User: The target is an EF-hand domain-containing protein from Bangiophyceae.

Target sequence: MGANASTLLDDDITEIVASSSFSKEEIEQLYGRFQKLDRNGSGTIDASEFLMIPELAMNPLVPRVVQLFDGVNFKEFVRLLSAFGKSAPRETRIDFLFRFYDVDGDGAVSESDVCSIFRLLVGDNLDDTTVRRIVRQAMLDFGAGVEPLSETDGNESADSGNFRCRPLTREDFCRKLQQVELDRILQISI

Starting minibinder: MKFIEELDELMEEYKDGKKSFEEVVKKARELLKDVNENGDLDDDEVKSLYRFFKFLLLKQFYRNKR

Backbone model:
């Protein structure tokens, strides 16, 4: 495995360099870090190792980020990290954000998904009703459509008020994040 | 100090680099704990809180973590 792992790594480095913004040297350093996170040698990350780094454990978003990295191979590890690079394509960053918010992994960002992320930031300091109020504002800001409550909604239709926000698609994220990028740049210039 | 004014000051401290992301979140949680004990947020406070956390989340994803 060791000699073949060296050969396999060279092939993987070539493919990853072609598909990423990282240099060969950076990819080799990342592989060293990946191997430390793959303590059992399975070829995939045990992301619980991130939580043993005290500086990371203090960041309230780390538990969600850790979930995204859990069980990934080296190619996926590099792909996820590439969203954080200063040269990352916008589409790569938007894809990461969408996956970050899509907590249940169903391909759409529901109010429930956004509540889960917002709860990471606020902890137990707001009740569920207030969190849902804030999350609905966020969903509307991201362009979620408004649907009238229907009698076919599940057991919780009575507590949702007069409407619900449809889950956000990846297209909704693309549209809003392009707008936010422009707004933020303009604010800083002023 | 009103809750909205405290959030605005905290946002400015973050923009000026006087506080880290983790320090800002910790302080915001302290403010929220006080408000939650004193009653519900009104609509303006909800919007202010949304803007505050939206700004923080966007900054995290458009500034590369070290």
């Amino acid at each position: 495995m060791g000699a073949n792992a060296s050969t396999l790594l060279d092939d993987d480095i070539t493919e990853i360099v072609a598909s990423s913004s990282f240099s060969k040297e950076e990819i080799e350093q990342l592989y060293g870090r990946f191997q430390k996170l793959d303590r059992n040698g399975s070829g995939t990350i045990d992301a619980s190792e991130f939580l043993m780094i005290p500086e990371l454990a203090m960041n309230p978003l780390v538990p969600r980020v850790v979930q995204l990295f859990d069980g990934v191979n080296f190619k996926e590890f590099v792909r996820l990290l590439s969203a954080f690079g200063k040269s990352a394509p916008r589409e790569t960053r938007i894809d990461f954000l969408f996956r970050f918010y899509d907590v249940d992994g169903d391909g759409a960002v529901s109010e429930s998904d956004v509540c889960s992320i917002f709860r990471l930031l606020v902890g137990d300091n707001l009740d569920d009703t207030t969190v849902r109020r804030i999350v609905r504002q966020a969903m509307l800001d991201f362009g979620a459509g408004v649907e009238p409550l229907s009698e076919t909604d599940g057991n919780e239709s009575a507590d949702s008020g007069n409407f619900r926000c449809r889950p956000l698609t990846r297209e909704d994220f693309c549209r809003k994040l392009q707008q936010v990028e422009l707004d933020r740049i303009l604010q800083i210039s002023i | 100090m009103k809750f909205i004014e405290e959030l605005d000051e905290l946002m400015e401290e973050y923009k000026d680099g006087k506080k880290s992301f983790e320090e800002v979140v910790k302080k915001a949680r302290e403010l929220l704990k006080d408000v939650n004990e004193n009653g519900d947020l009104d609509d303006d406070e909800v919007k202010s809180l949304y803007r505050f956390f939206k700004f923080l989340l966007l900054k995290q994803f458009y500034r590369n973590k070290r």

Reply: All structures and binding effects here are predictions rather than measurements, and they may be mistaken.

User: I'd welcome your opinion on whether E22L+L49I+K54F pushes the binder's predicted affinity up or down.

Reply: Up, by a large predicted margin. In binder helix 3, K54 forms a salt bridge with target D141 but sits near the like-charged K176, whereas F54 packs against target F142 and V180. Binder I49 keeps the contact with target I134 and adds F118. In helix 2, L22 still lies against target M58 and N59 but loses the hydrogen bond to N59. Better hydrophobic burial is a plausible reason, though the pose also shifts and no single substitution can take the credit. This variant becomes the parent, the design on which further substitutions are made.

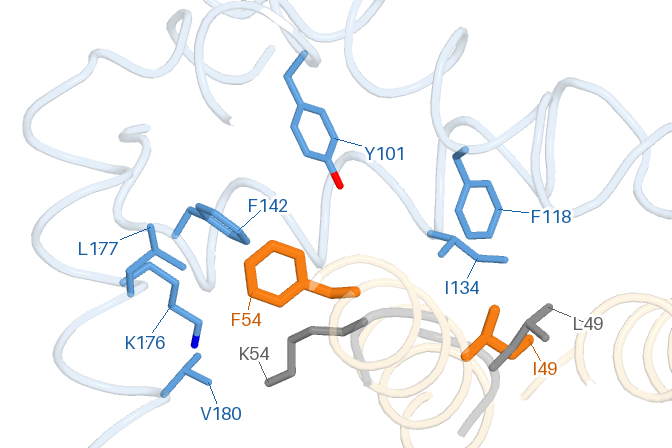
K54F and L49I, with old side chains in gray, new ones in orange, and target residues including F118, I134, F142 and V180 in blue. Each close-up shows one of several predicted models, with close polar atoms joined by dashes; the discussion ignores those that don't recur across predictions.

User: True or false: F21W+F54Y+Q60L would boost the binder's modelled affinity.

Reply: False; modelled affinity goes down, so the parent stays. Binder W21 trades target N59 for L121, and Y54 keeps the same target partners, F142 and V180. Binder Q60 rests against target L61, which L60 only grazes, and binder L57 loses contact with it too. Looser packing around that target leucine may contribute, but the substitutions' effects cannot be separated.

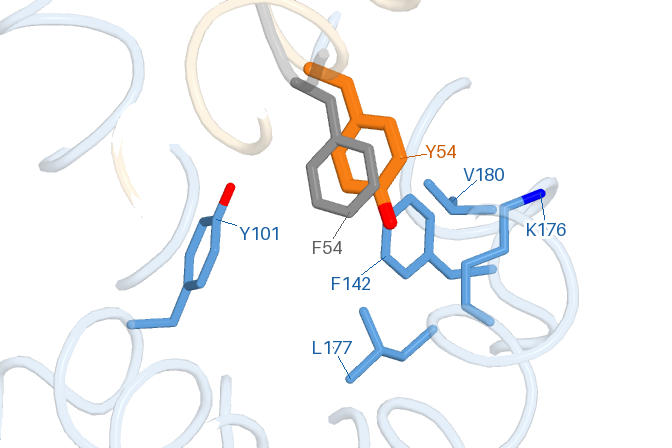
F54Y with target Y101, F142, K176, L177 and V180.

User: Suppose L22V were present. Would this be predicted to become a poorer binder?

Reply: No, it is predicted to be about as good as before. The shorter valine keeps target M58 but no longer reaches N59, and binder helix 3 loses some contact with target L61 and R184. Reaching N59 from this position seems dispensable. The parent keeps L22.

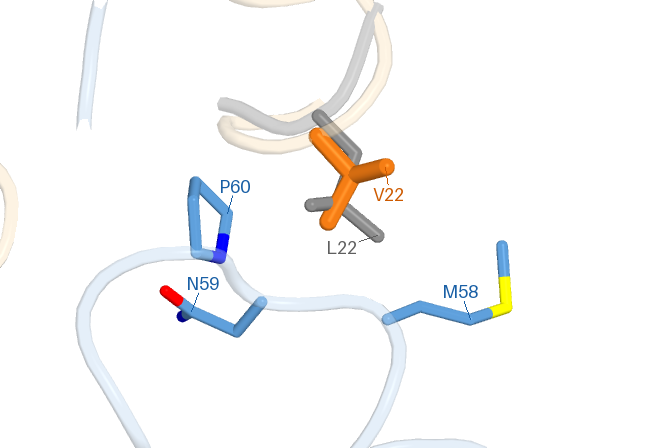
L22V beside target M58, N59 and P60.

User: Does the L32F variant enhance predicted binding?

Reply: No, it reduces predicted binding, and L32 stays. Either side chain at this helix 2 position touches target V122 and L126. With the larger ring present, however, binder F53 leaves target V122 and meets Y101 and I117. The added bulk may disturb neighboring packing without gaining a partner of its own.

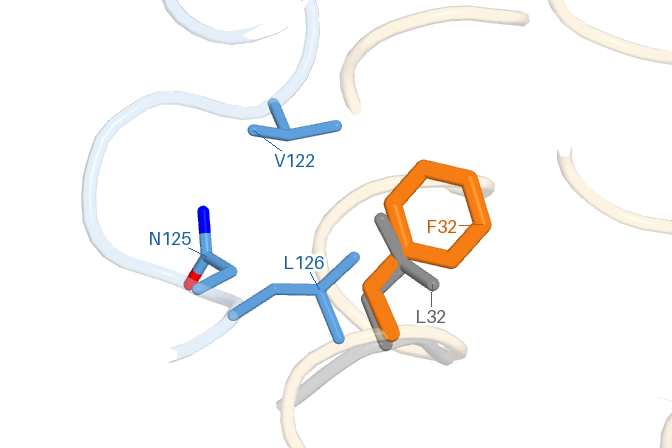
L32F with target V122, N125 and L126.

User: Is it true, as my colleague thinks, that L41I+Y50F+F54Y is expected to bind more poorly than the parent?

Reply: Yes, it is expected to bind far more poorly, and it is set aside. Binder loop residue 41 keeps its hydrogen bond to target R133, which uses the binder's backbone. Binder Y50 lies along target I134, Q137, A138 and D141, while F50 retains only A138 and picks up F142. Binder Y54 adds target L177 as binder L58 loses it. The rearrangement at position 50 is a suspect, though this variant alone cannot establish that.

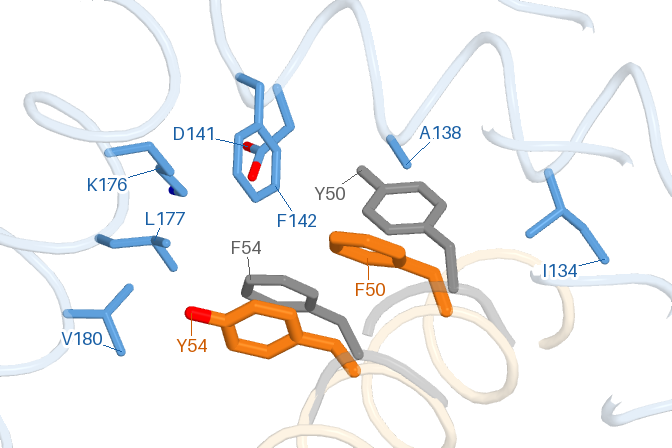
Y50F and F54Y among target residues including I134, A138, D141, F142 and L177.

User: Would the F61M variant be predicted to bind less well than the parent?

Reply: No, comparable binding is predicted. Late in binder helix 3, F61 sits against target F84, F96 and F100. Methionine exchanges F84 for L97 and keeps the others, which suggests that a flexible nonpolar chain can adapt to this aromatic patch. The parent retains F61.

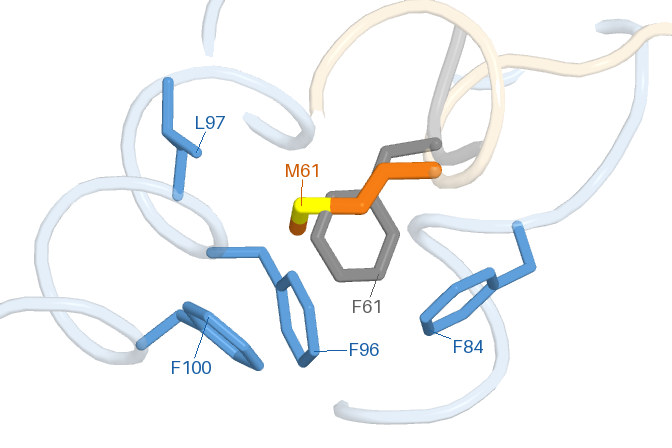
F61M with target F84, F96, L97 and F100.

User: In your opinion, does F61W push the computed affinity up or down?

Reply: Down, as computed, so F61 stays again. Tryptophan meets the same target residues, F84, F96 and F100, while binder Q60 loses touch with target L61. The larger ring may fit less comfortably, but the contacts do not clearly explain the drop.

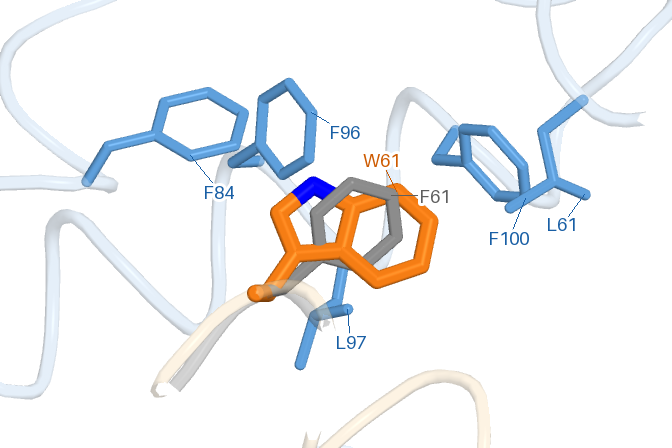
F61W with target L61, F84, F96, L97 and F100.

User: True or false: R63Y would boost the binder's predicted affinity.

Reply: True, predicted affinity goes up. R63, in the loop after binder helix 3, has no stable partner, whereas Y63 lies against target R184. Next door, binder Y62 gains a hydrogen bond to target E181 and another through its backbone to R93, and binder F61 reaches target L61. Binder F55 and the like-charged K59 are no longer close to target R184. An aromatic ring can rest on an arginine without repelling it, which may help this end of the binder settle. This variant is the new parent.

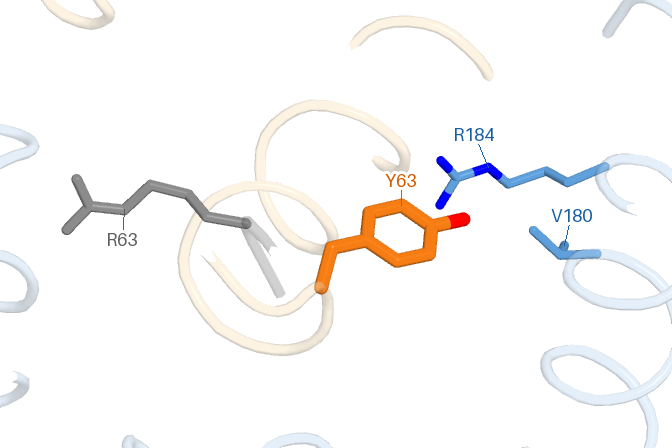
R63Y beside target V180 and R184.

User: Suppose L57F were present. Would the modelled binding be poorer?

Reply: Yes, modelled binding is far poorer, and L57 stays. This helix 3 leucine nestles among target L61, F100, Y101 and L121. Phenylalanine swaps L121 for L97, while binder F61 loses target V65 and binder Y62 loses both target L177 and its backbone hydrogen bond to R93. The rigid ring is probably too bulky here and dislodges the end of the helix.

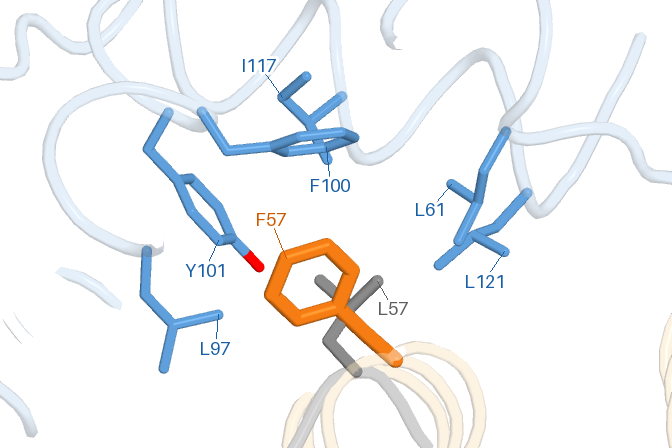
L57F among target L61, L97, F100, Y101, I117 and L121.

User: Does the N36Q+F53I+L58E variant enhance binding in the predictions?

Reply: No, it reduces predicted binding, so the parent is unchanged. Binder Q36 keeps target L126 and adds hydrogen bonds to T130 and the backbone of D127. However, binder I53 lacks the phenylalanine's contact with target V122, and E58 finds no lasting partner where L58 touches target L177. Putting a charge beside a nonpolar surface may outweigh the new hydrogen bonds, although no substitution is isolated here.

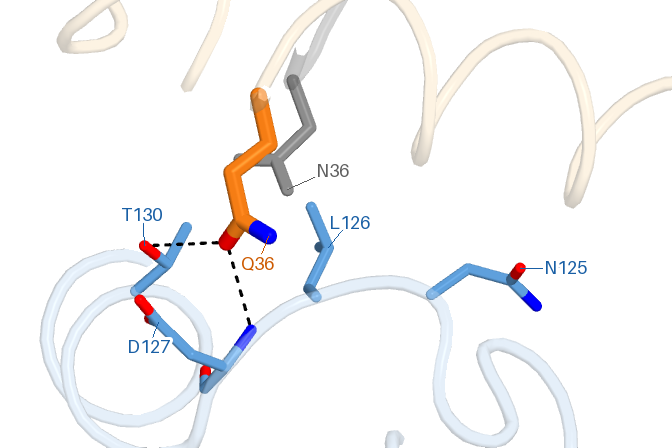
N36Q with target N125, L126, D127 and T130.

User: My colleague expects the L57R variant to bind more poorly than the parent. Do the predictions agree?

Reply: Yes, predicted binding is far weaker, and L57 is retained. Like phenylalanine, arginine loses target L121 and reaches L97. Binder Y62 again loses its backbone hydrogen bond to target R93, and binder L58 and Q60 come away from target L177 and L61, respectively. Burying a long, charged side chain in this hydrophobic pocket is probably costly.

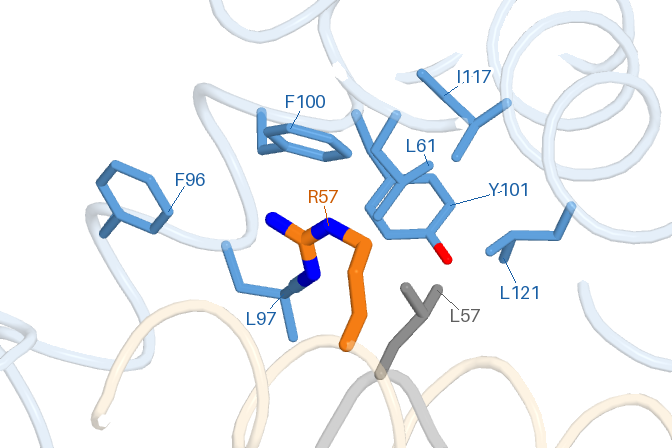
L57R among target residues including L61, L97, F100, Y101 and L121.

User: Would the Y50F variant be expected to bind less well than the parent?

Reply: Yes, much weaker binding is predicted, so Y50 stays. Without its hydroxyl, the binder's ring keeps target A138 and D141 but leaves I134 and Q137 for F142. Y50 hydrogen-bonds to target D141 in some models, including the starting design, but not steadily in the parent, so a lost bond is an uncertain explanation. The hydroxyl may instead help orient the ring. This substitution could also account for much of the predicted loss with L41I+Y50F+F54Y.

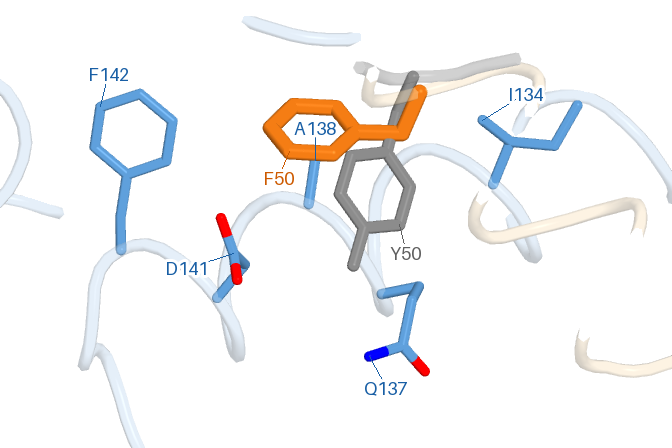
Y50F with target I134, Q137, A138, D141 and F142.

User: I'd welcome your view on whether L58V moves the expected affinity up or down.

Reply: Down is the prediction, and L58 stays. Valine still touches target L177, but binder Y62 loses its packing and hydrogen bond with target E181, and binder Q60 loses target L61. Valine is shorter and less favorable in a helix than leucine, so it may support this stretch of helix 3 less well.

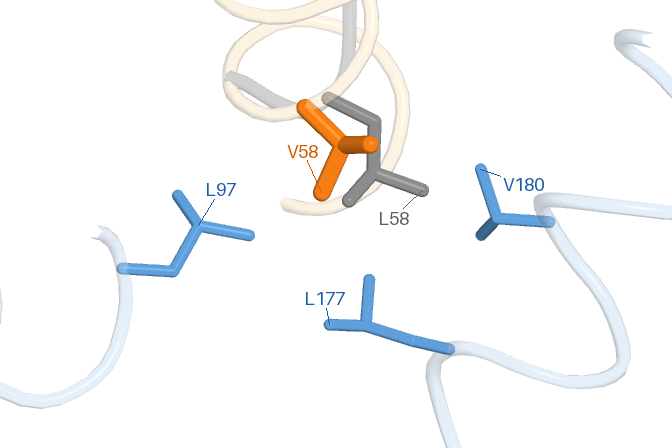
L58V with target L97, L177 and V180.

User: True or false: F54L would boost the binder's computed affinity.

Reply: False; computed affinity falls steeply, and F54 stays. In this parent, F54 spans target F142 and L177, whereas leucine reaches only F142. Binder Y62 also loses its hold on target L177 and E181. Being hydrophobic is apparently not enough here, and the reach of the flat ring seems to matter.

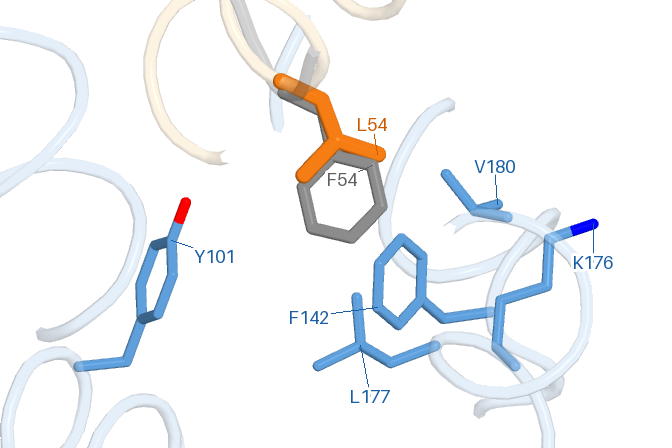
F54L with target Y101, F142, K176, L177 and V180.

User: Suppose S20N+F61L+Y63K were present. Would you expect a poorer binder?

Reply: Yes, a poorer one is predicted, so the parent stands. Binder loop position 20 makes no stable contact either way. Leucine at binder position 61 keeps target F96 and F100 but gives up target L61, V65 and F84. Binder K63 loses the tyrosine's contact with target R184, and Y62 loses its hydrogen bonds to target R93 and E181. Both the smaller side chain at 61 and the restored positive charge at 63 may contribute.

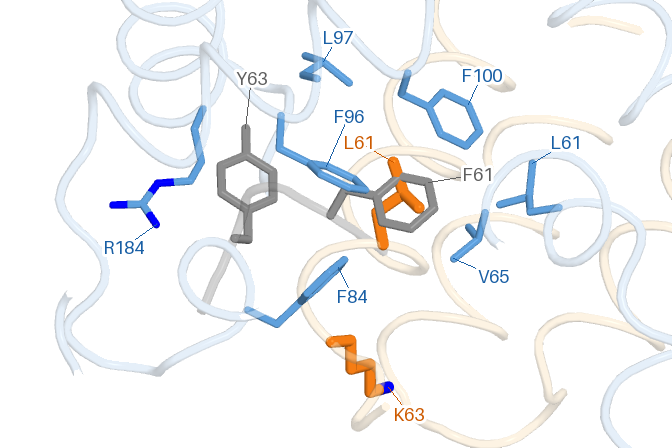
F61L and Y63K with target residues including L61, V65, F84, F96, F100 and R184.

User: Does the F53I+L57I+Y62F variant enhance modelled binding?

Reply: No, modelled binding is essentially unaltered, and the parent is kept. Binder I53 holds only target F118, losing L121 and V122, while I57 keeps target F100 and L121 but loses L61 and Y101. Binder F62 gives up the tyrosine's hydrogen bonds and settles against target A83, R93 and F96. That new packing might offset the losses, but the contacts do not readily explain the tie.

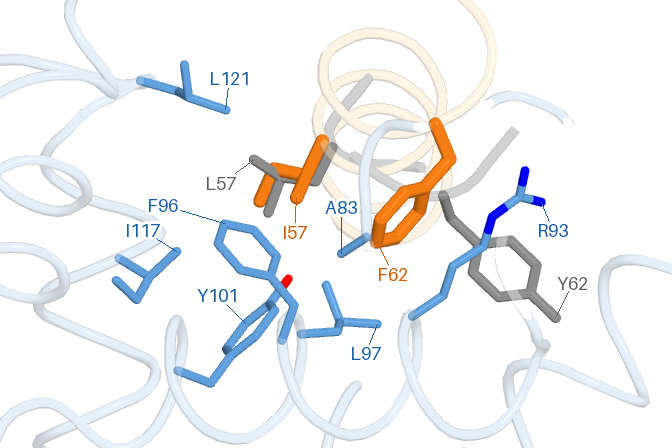
L57I and Y62F with target residues including A83, R93, F96, Y101 and L121.

User: Is it true, as my colleague thinks, that the R29N variant is predicted to bind more poorly than the parent?

Reply: No, predicted binding is comparable. From binder helix 2, R29 hydrogen-bonds to the backbone of target L120 and L121 and touches V122. Asparagine keeps the L121 bond and the V122 contact, and bonds to target N125 in place of L120. The exchange appears roughly even, and R29 stays.

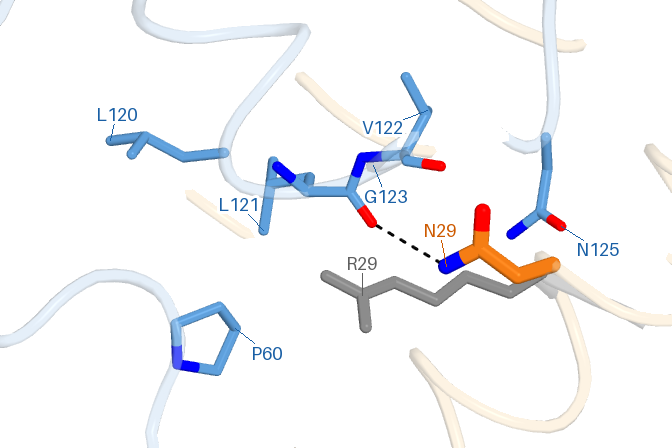
R29N with target residues including L120, L121, V122 and N125.

User: Which design comes out best overall?

Reply: The one carrying E22L+L49I+K54F+R63Y. It is predicted to bind far better than the starting design, and its interface is modelled with confidence.

Final sequence: MKFIEELDELMEEYKDGKKSFLEVVKKARELLKDVNENGDLDDDEVKSIYRFFFFLLLKQFYYNKR

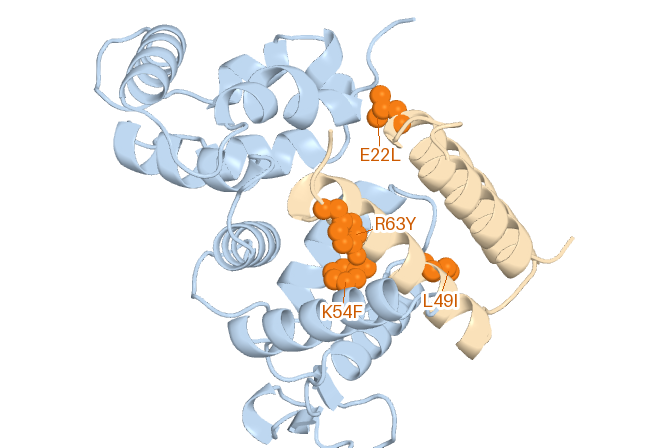
The whole final complex, with the target in pale blue, the binder in pale orange and side chains that differ from the start as orange spheres.

User: What does this target want from a binder?

Reply: The predictions favor a largely hydrophobic face on binder helix 3, with closely fitted side chains. The strongest preferences are tyrosine at 50 along target I134, Q137, A138 and D141, phenylalanine at 54 against target F142 and L177, and a medium-sized aliphatic residue at 57 beside target F100 and L121. They also favor leucine at 58, phenylalanine or methionine at 61, and tyrosine at 63 against target R184. On binder helix 2, leucine suits 32, while 22 accepts leucine or valine and 29 accepts arginine or asparagine, both of which bond to the target's backbone.

The predictions argue against larger rings at binder positions 32, 57 and 61, smaller side chains at 54 and 58, removing the hydroxyl at 50, and arginine at 57 or 63. Glutamate at 58, lysine at 63 and tyrosine at 54 also look unpromising, though they appear only in combination with other substitutions.